# Reading a minibinder interface on CheW

An arginine stands out from a β-strand of CheW, a coupling protein of bacterial chemotaxis, amid acidic and hydrophobic neighbours. This surface is our target, and facing it is a 90-residue minibinder. Every structure and binding effect here is predicted by computation, not measured.

The target: MNQPKDAPAARQGQYLSFELGGELYAVEILKVQEIRGWAPVRPLPNTPEHVKGVLDLRGVIVPIVDLRIRFGLDPGEYTPTTVIIVLAVHQDDQPLVIGVVVDSVSDVLDVAADEVRKPPRMGGHIDYRYLVGMVNRQEQMVVLLDSDQLLDPEELKDLAAEV

The starting binder: PSEEEILDYLADKIVEAFLNPELGKEAADEINRELGVSFSSGLFEDIEPKIPTLADVKTARIAIKVQAYLPPEIEDELFRRVEEKVKALQ

This is the structural model for those sequences.
Amino acid sequence: MNQPKDAPAARQGQYLSFELGGELYAVEILKVQEIRGWAPVRPLPNTPEHVKGVLDLRGVIVPIVDLRIRFGLDPGEYTPTTVIIVLAVHQDDQPLVIGVVVDSVSDVLDVAADEVRKPPRMGGHIDYRYLVGMVNRQEQMVVLLDSDQLLDPEELKDLAAEV
Amino acid sequence: PSEEEILDYLADKIVEAFLNPELGKEAADEINRELGVSFSSGLFEDIEPKIPTLADVKTARIAIKVQAYLPPEIEDELFRRVEEKVKALQ
Repeated sequence: MNQPKDAPAARQGQYLSFELGGELYAVEILKVQEIRGWAPVRPLPNTPEHVKGVLDLRGVIVPIVDLRIRFGLDPGEYTPTTVIIVLAVHQDDQPLVIGVVVDSVSDVLDVAADEVRKPPRMGGHIDYRYLVGMVNRQEQMVVLLDSDQLLDPEELKDLAAEV
Repeated sequence: PSEEEILDYLADKIVEAFLNPELGKEAADEINRELGVSFSSGLFEDIEPKIPTLADVKTARIAIKVQAYLPPEIEDELFRRVEEKVKALQ
């Protein structure tokens, strides 16, 4: 066992891939609670532009975040393939449910730890903290995201204060 | 009804739910009842009616896989039928 290179199960396992701004990203499939078709959400005043609003999911108010805007990508238009991926994440061991808007869902990937590549430190506007790594699939690079690191904890507190 | 008839019926319900998303809850309820699983109708909620594409079939398959376990042979046969029906609409 190669420590510290032998990443725990969080780096290997099944991932749900999706398109975001013309690129492929993926999140841990165990974090995915639901996939919903896009529909306009209820906006909130005085929130960052990447916070599109909220949905009521069976009595739970779920903030909806456009990761394209969060990552500094061109968000494009909402289309029939646009979906909301509902994620169960943890902030300081507290569970939280969020929805992320993506351009389309692509595939389920089985990722082995030894195929994960370190992301370049100079790549794009995506904060390095969000990244688990990258893998190659069918001649395309897929960026693996750490769902628990996607949102700044302070932004989540601000969203709750505004609701 | 045979297993084939049940799967064909459920495939019809999935395609119907894309064509008329108001029927999405009925489709989820039928899938849950016939296959003994707990799939949510969220994929179909609050969206516009559409003629489904093969990309929609893939999305529906993933949505069910995430929320419910189907035996692999049942999942394969169900979505093979969904795909055939979607192709017939093209």

That arginine is R36, and it forms salt bridges with E45 and D46 in a binder loop. Alongside, the binder's third helix lies against target residues including L16, I29, V32 and V105. We compare each variant with the best design so far, which we call the template.

## 1. K50→R

We begin in the binder loop, where K50 hydrogen-bonds to the backbone of target P80. With arginine, predicted affinity increases sharply, and this variant becomes the template.

R50 rests against P80. Elsewhere, binder S40, E45 and T59 gain contacts with target E34, R58 and V105, respectively, while binder I62 loses some packing. The benefit may come from this wider resettling as much as from arginine's broad, flat end.

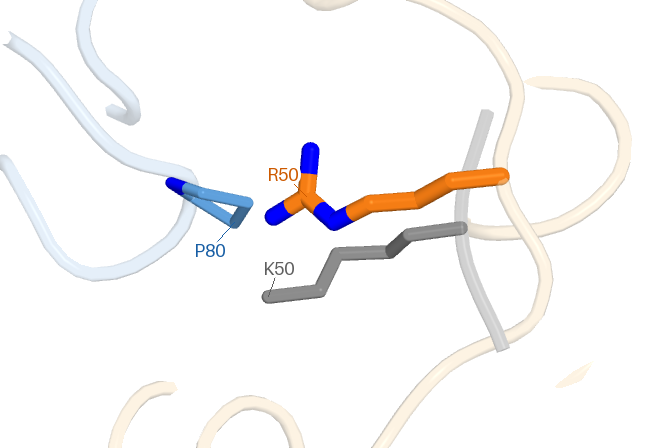
K50→R beside target P80, with the old side chain in gray, the new one in orange and the target in blue. Each close-up shows one of several predicted models, with close polar atoms joined by dashes; the text counts only contacts that most of the models share.

## 2. A11→V

Binder A11 sits in the first helix and has no lasting contact with CheW. The valine variant ranks far worse.

The model finds no reliable placement for it. Interface contacts do not explain this; perhaps the branched side chain disturbs the binder's own fold.

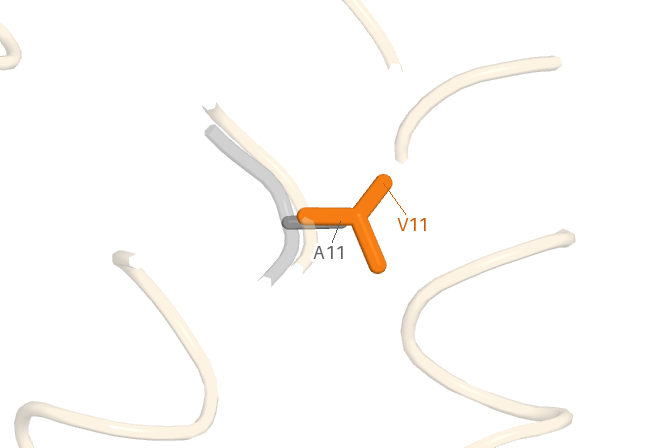
A11→V laid onto the template's pose, with no target residue near enough to draw.

## 3. K65→L

In the third helix, binder K65 leans on target V108. Leucine here is predicted to bind much more weakly.

It still touches V108, and binder I62 even gains packing against target L16 and I35. But the S40, E45 and T59 contacts that arrived with R50 disappear, suggesting that a more hydrophobic side chain here shifts the binder at a cost elsewhere.

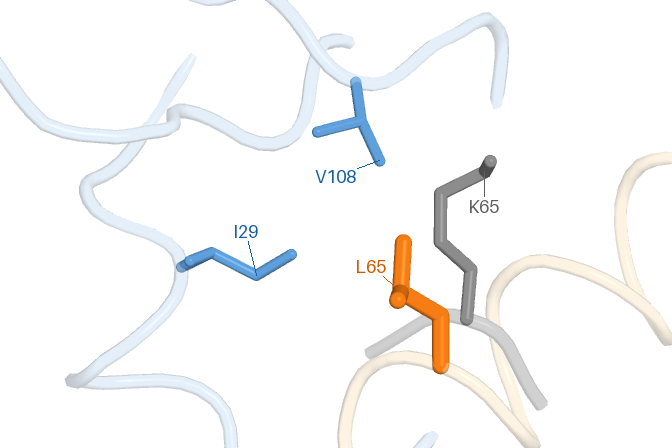
K65→L with target I29 and V108.

## 4. L43→F

Binder L43 pairs its backbone with those of target I35 and G37 through hydrogen bonds. Phenylalanine is predicted to destabilize the complex severely.

F43 lies against target I35 and R36, but the backbone pairing is gone, along with binder E45's salt bridges and binder I47's contact with G37. The ring probably pries the loop from the strand.

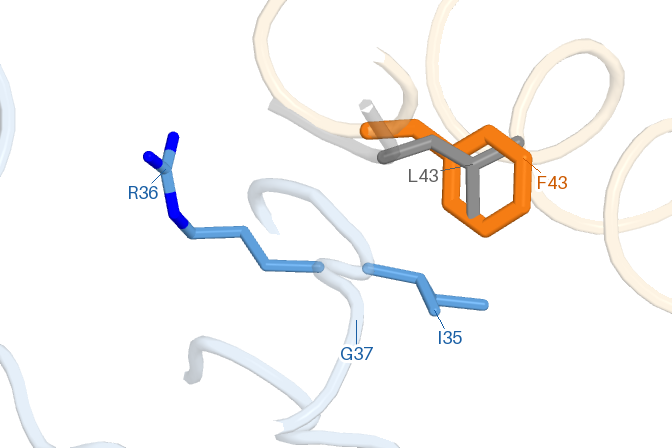
L43→F with target I35, R36 and G37.

## 5. A63→Y

Binder A63, in the third helix, only grazes target I35. With tyrosine, the design is far less likely to bind, by the model.

No convincing complex emerges. A light contact need not mean spare room, and the ring is probably too large for this gap.

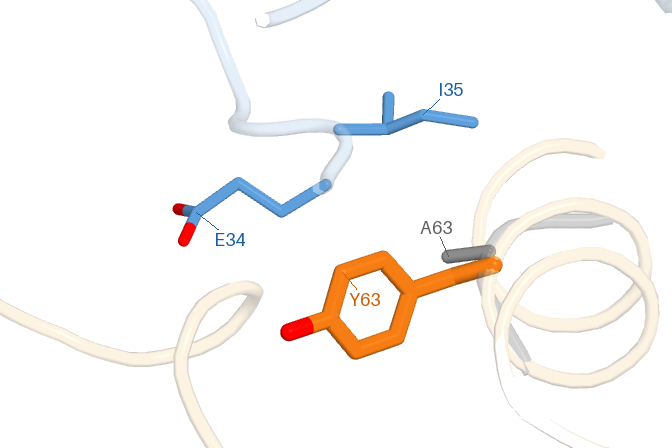
A63→Y with target E34 and I35.

## 6. E45→D

Back in the loop, binder E45 forms salt bridges with target R36 and R58. Shortening it to aspartate leaves predicted affinity about the same, and the template keeps glutamate.

D45 holds on to R36 but loses R58, so the bridge to R58 appears dispensable.

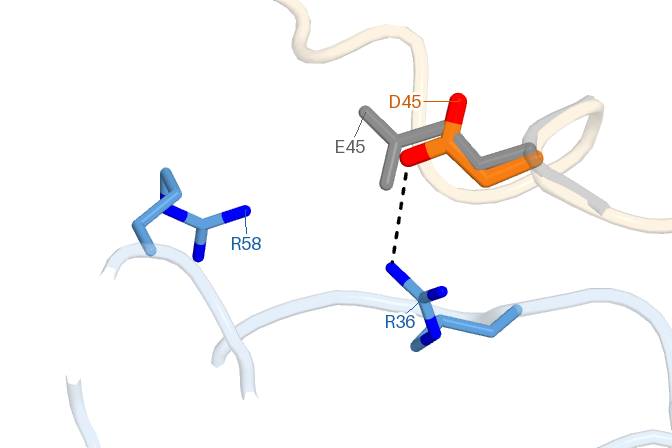
E45→D with target R36 and R58.

## 7. G42→Q

The binder's loop residue G42 skims the target strand from E34 to G37. Glutamine in its place ranks much worse.

The model cannot settle on a bound arrangement. Glycine takes little space and allows unusual backbone angles, and either property may be what lets the loop approach the strand.

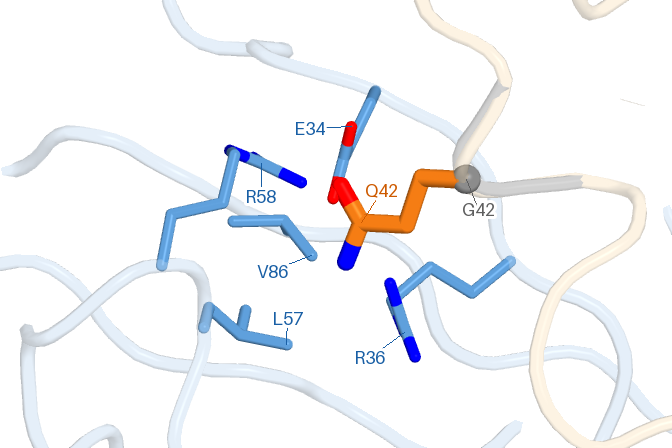
G42→Q laid onto the template's pose, with target E34, R36, L57, R58 and V86.

## 8. T59→L

Binder T59, in the third helix, sits against target V105. On substitution with leucine, predicted affinity decreases steeply.

L59 meets target V83 instead. The longer side chain seems unable to occupy the spot beside V105 that compact threonine fills.

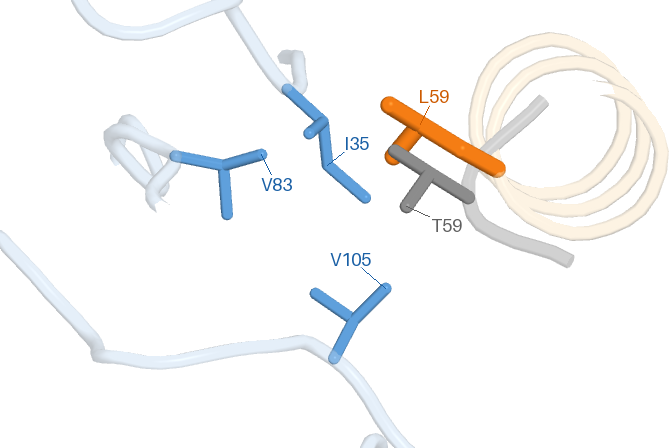
T59→L with target I35, V83 and V105.

## 9. I62→L

One helical turn along, binder I62 touches target V105 and S106. The leucine variant is predicted to bind more tightly, and we carry it forward with R50.

L62 keeps those neighbours and adds target L16 and D107. The side chains are the same size, so shape is the likely reason: leucine branches farther from the backbone, spreading across this patch, and it also suits a helix better.

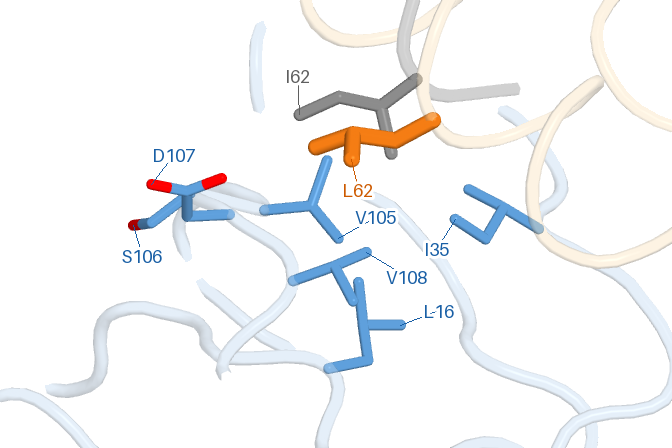
I62→L with target L16, I35, V105, S106, D107 and V108.

## 10. T59→E

We return to binder T59, still against target V105 in the new template. Glutamate is predicted to destabilize the complex greatly.

E59 keeps V105 and also reaches target T81 and V83, but that probably buries a charge without a partner. Taken with leucine, this suggests that the position suits a short side chain.

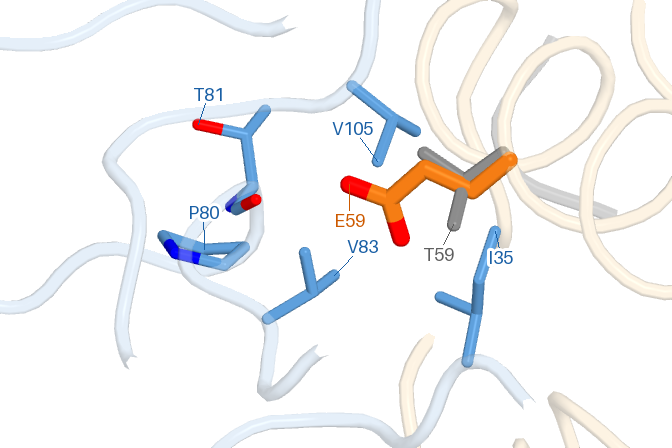
T59→E with target I35, P80, T81, V83 and V105.

## 11. V66→R

Farther along the helix, binder V66 nestles among target I29, V32 and I35. By the model, arginine makes binding far less likely.

There is no dependable bound structure to inspect. Presumably this hydrophobic cluster offers a long, charged side chain neither room nor compensation for leaving water.

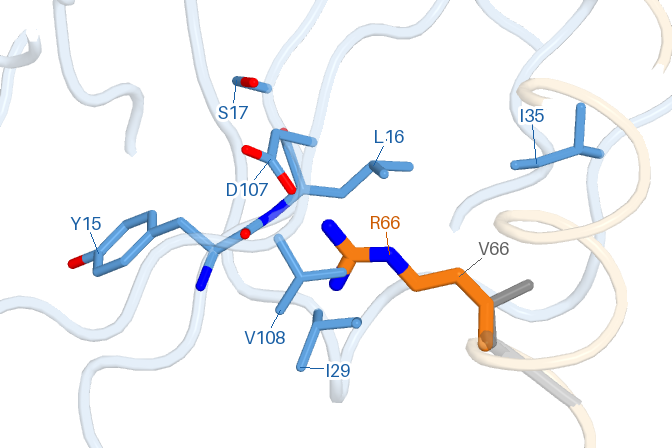
V66→R laid onto the template's pose, with target Y15, L16, S17, I29, I35, D107 and V108.

## 12. A63→E

Now binder A63, with its faint touch on target I35, becomes glutamate. The variant ranks far worse.

E63 presses against target E34 and I35 and hydrogen-bonds to the I35 backbone, but its negative charge lies close to that of E34. Binder S40 and Q67 lose hold of E34, and Q67 also loses its hydrogen bond to the backbone of target Q33. Repulsion and crowding likely outweigh the added contacts.

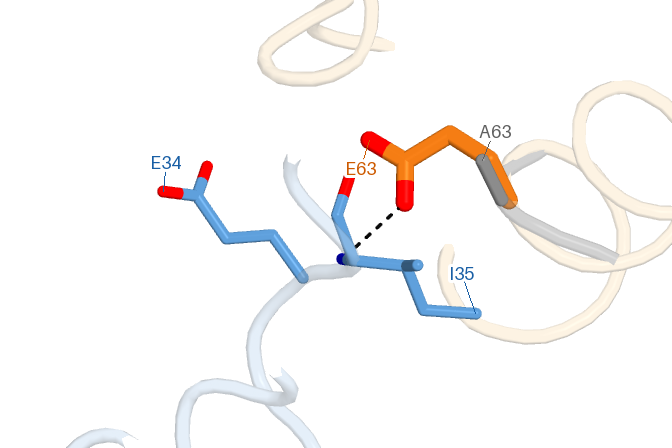
A63→E with target E34 and I35.

## 13. L62→N

Binder L62 spans target L16, V105, S106 and D107. With asparagine, similar in outline but polar, the design is predicted to bind more weakly.

N62 retains only L16 and V105, although binder V66 now reaches L16 too. An amide is probably a poor match for these hydrophobic neighbours.

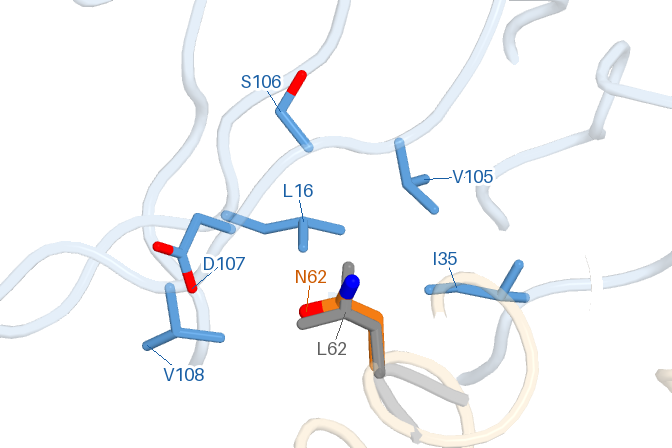
L62→N with target L16, I35, V105, S106, D107 and V108.

## 14. D46→G

In the loop, binder D46 forms a salt bridge with target R36, and glycine removes the side chain altogether. Predicted affinity increases, so G46 joins the template.

G46 merely brushes target A39, while binder Q67 gains a hydrogen bond to target E34. The local contacts do not explain the improvement. Glycine may let the loop relax, with binder E45 still there to pair with R36.

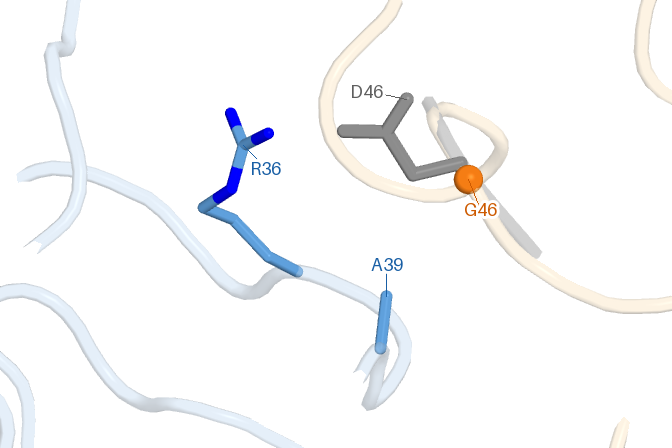
D46→G with target R36 and A39.

## 15. A63→L

In this template, binder A63 still makes only glancing contact with target I35. The leucine variant is predicted to bind far more weakly.

It has no well-defined position on CheW. Leucine's chemistry should suit I35, which points to bulk as the problem.

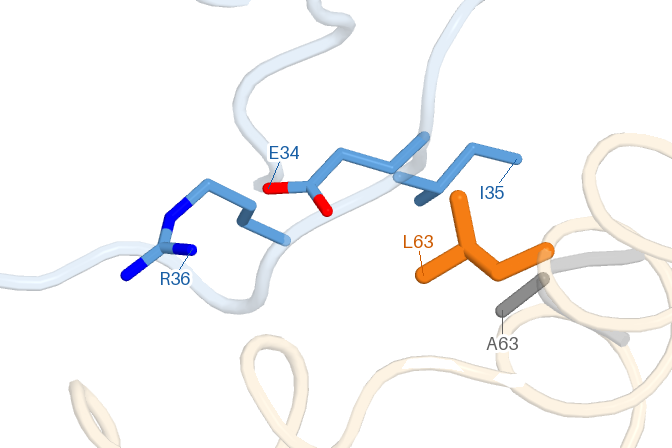
A63→L laid onto the template's pose, with target E34, I35 and R36.

## 16. A63→F

Phenylalanine now replaces the same binder alanine at the edge of target I35. This variant ranks much worse, and the template keeps A63.

Again the model gives no trustworthy complex. Tyrosine, glutamate, leucine and phenylalanine differ in chemistry but are all larger than alanine, so lack of space is the simplest shared explanation.

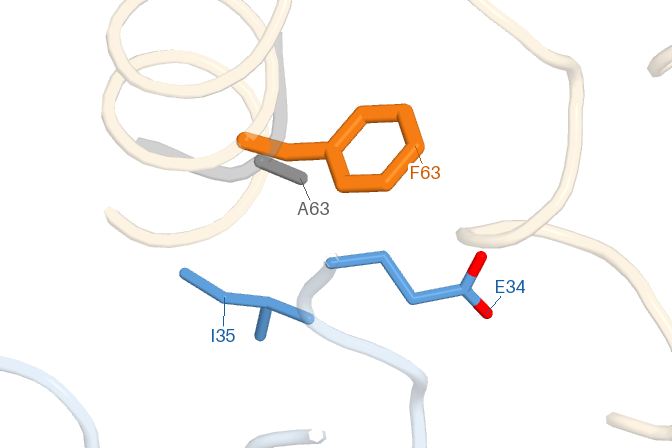
A63→F with target E34 and I35.

## What CheW wants from a binder

The best design carries K50→R/I62→L/D46→G and ranks far better than the start, with a confidently predicted interface.

Its sequence: PSEEEILDYLADKIVEAFLNPELGKEAADEINRELGVSFSSGLFEGIEPRIPTLADVKTARLAIKVQAYLPPEIEDELFRRVEEKVKALQ

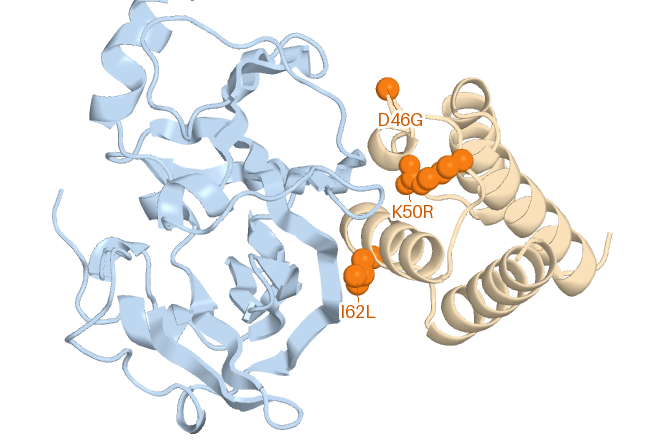
The final complex, with the target in pale blue, the binder in pale orange and the side chains that differ from the start as orange spheres.

The predictions favor a binder loop lying close along the target strand around R36. Glycine at binder position 42 appears to allow that approach, and L43 pairs with the backbone of target G37. Either acidic residue at 45 can meet R36, while glycine is preferred to aspartate at 46. Arginine is favored over lysine at 50, where in the final design it both rests on target P80 and hydrogen-bonds to its backbone.

On the binder's third helix, they favor compact threonine at 59 against target V105, leucine at 62 across target L16 and V105 to D107, and small alanine at 63. Lysine at 65 lies beside target V108, and hydrophobic valine at 66 meets target I29, V32 and I35. The binder's polar Q67 and its loop residue S40 supply hydrogen bonds to target E34.

The predictions argue against extra bulk at binder positions 42, 43, 59 and 63, and against charged or polar replacements facing the hydrophobic patches. They also disfavor leucine at 65 and, away from the interface, valine at 11. On this surface, an added contact seems to help only when the side chain's size and chemistry fit the place where it lands.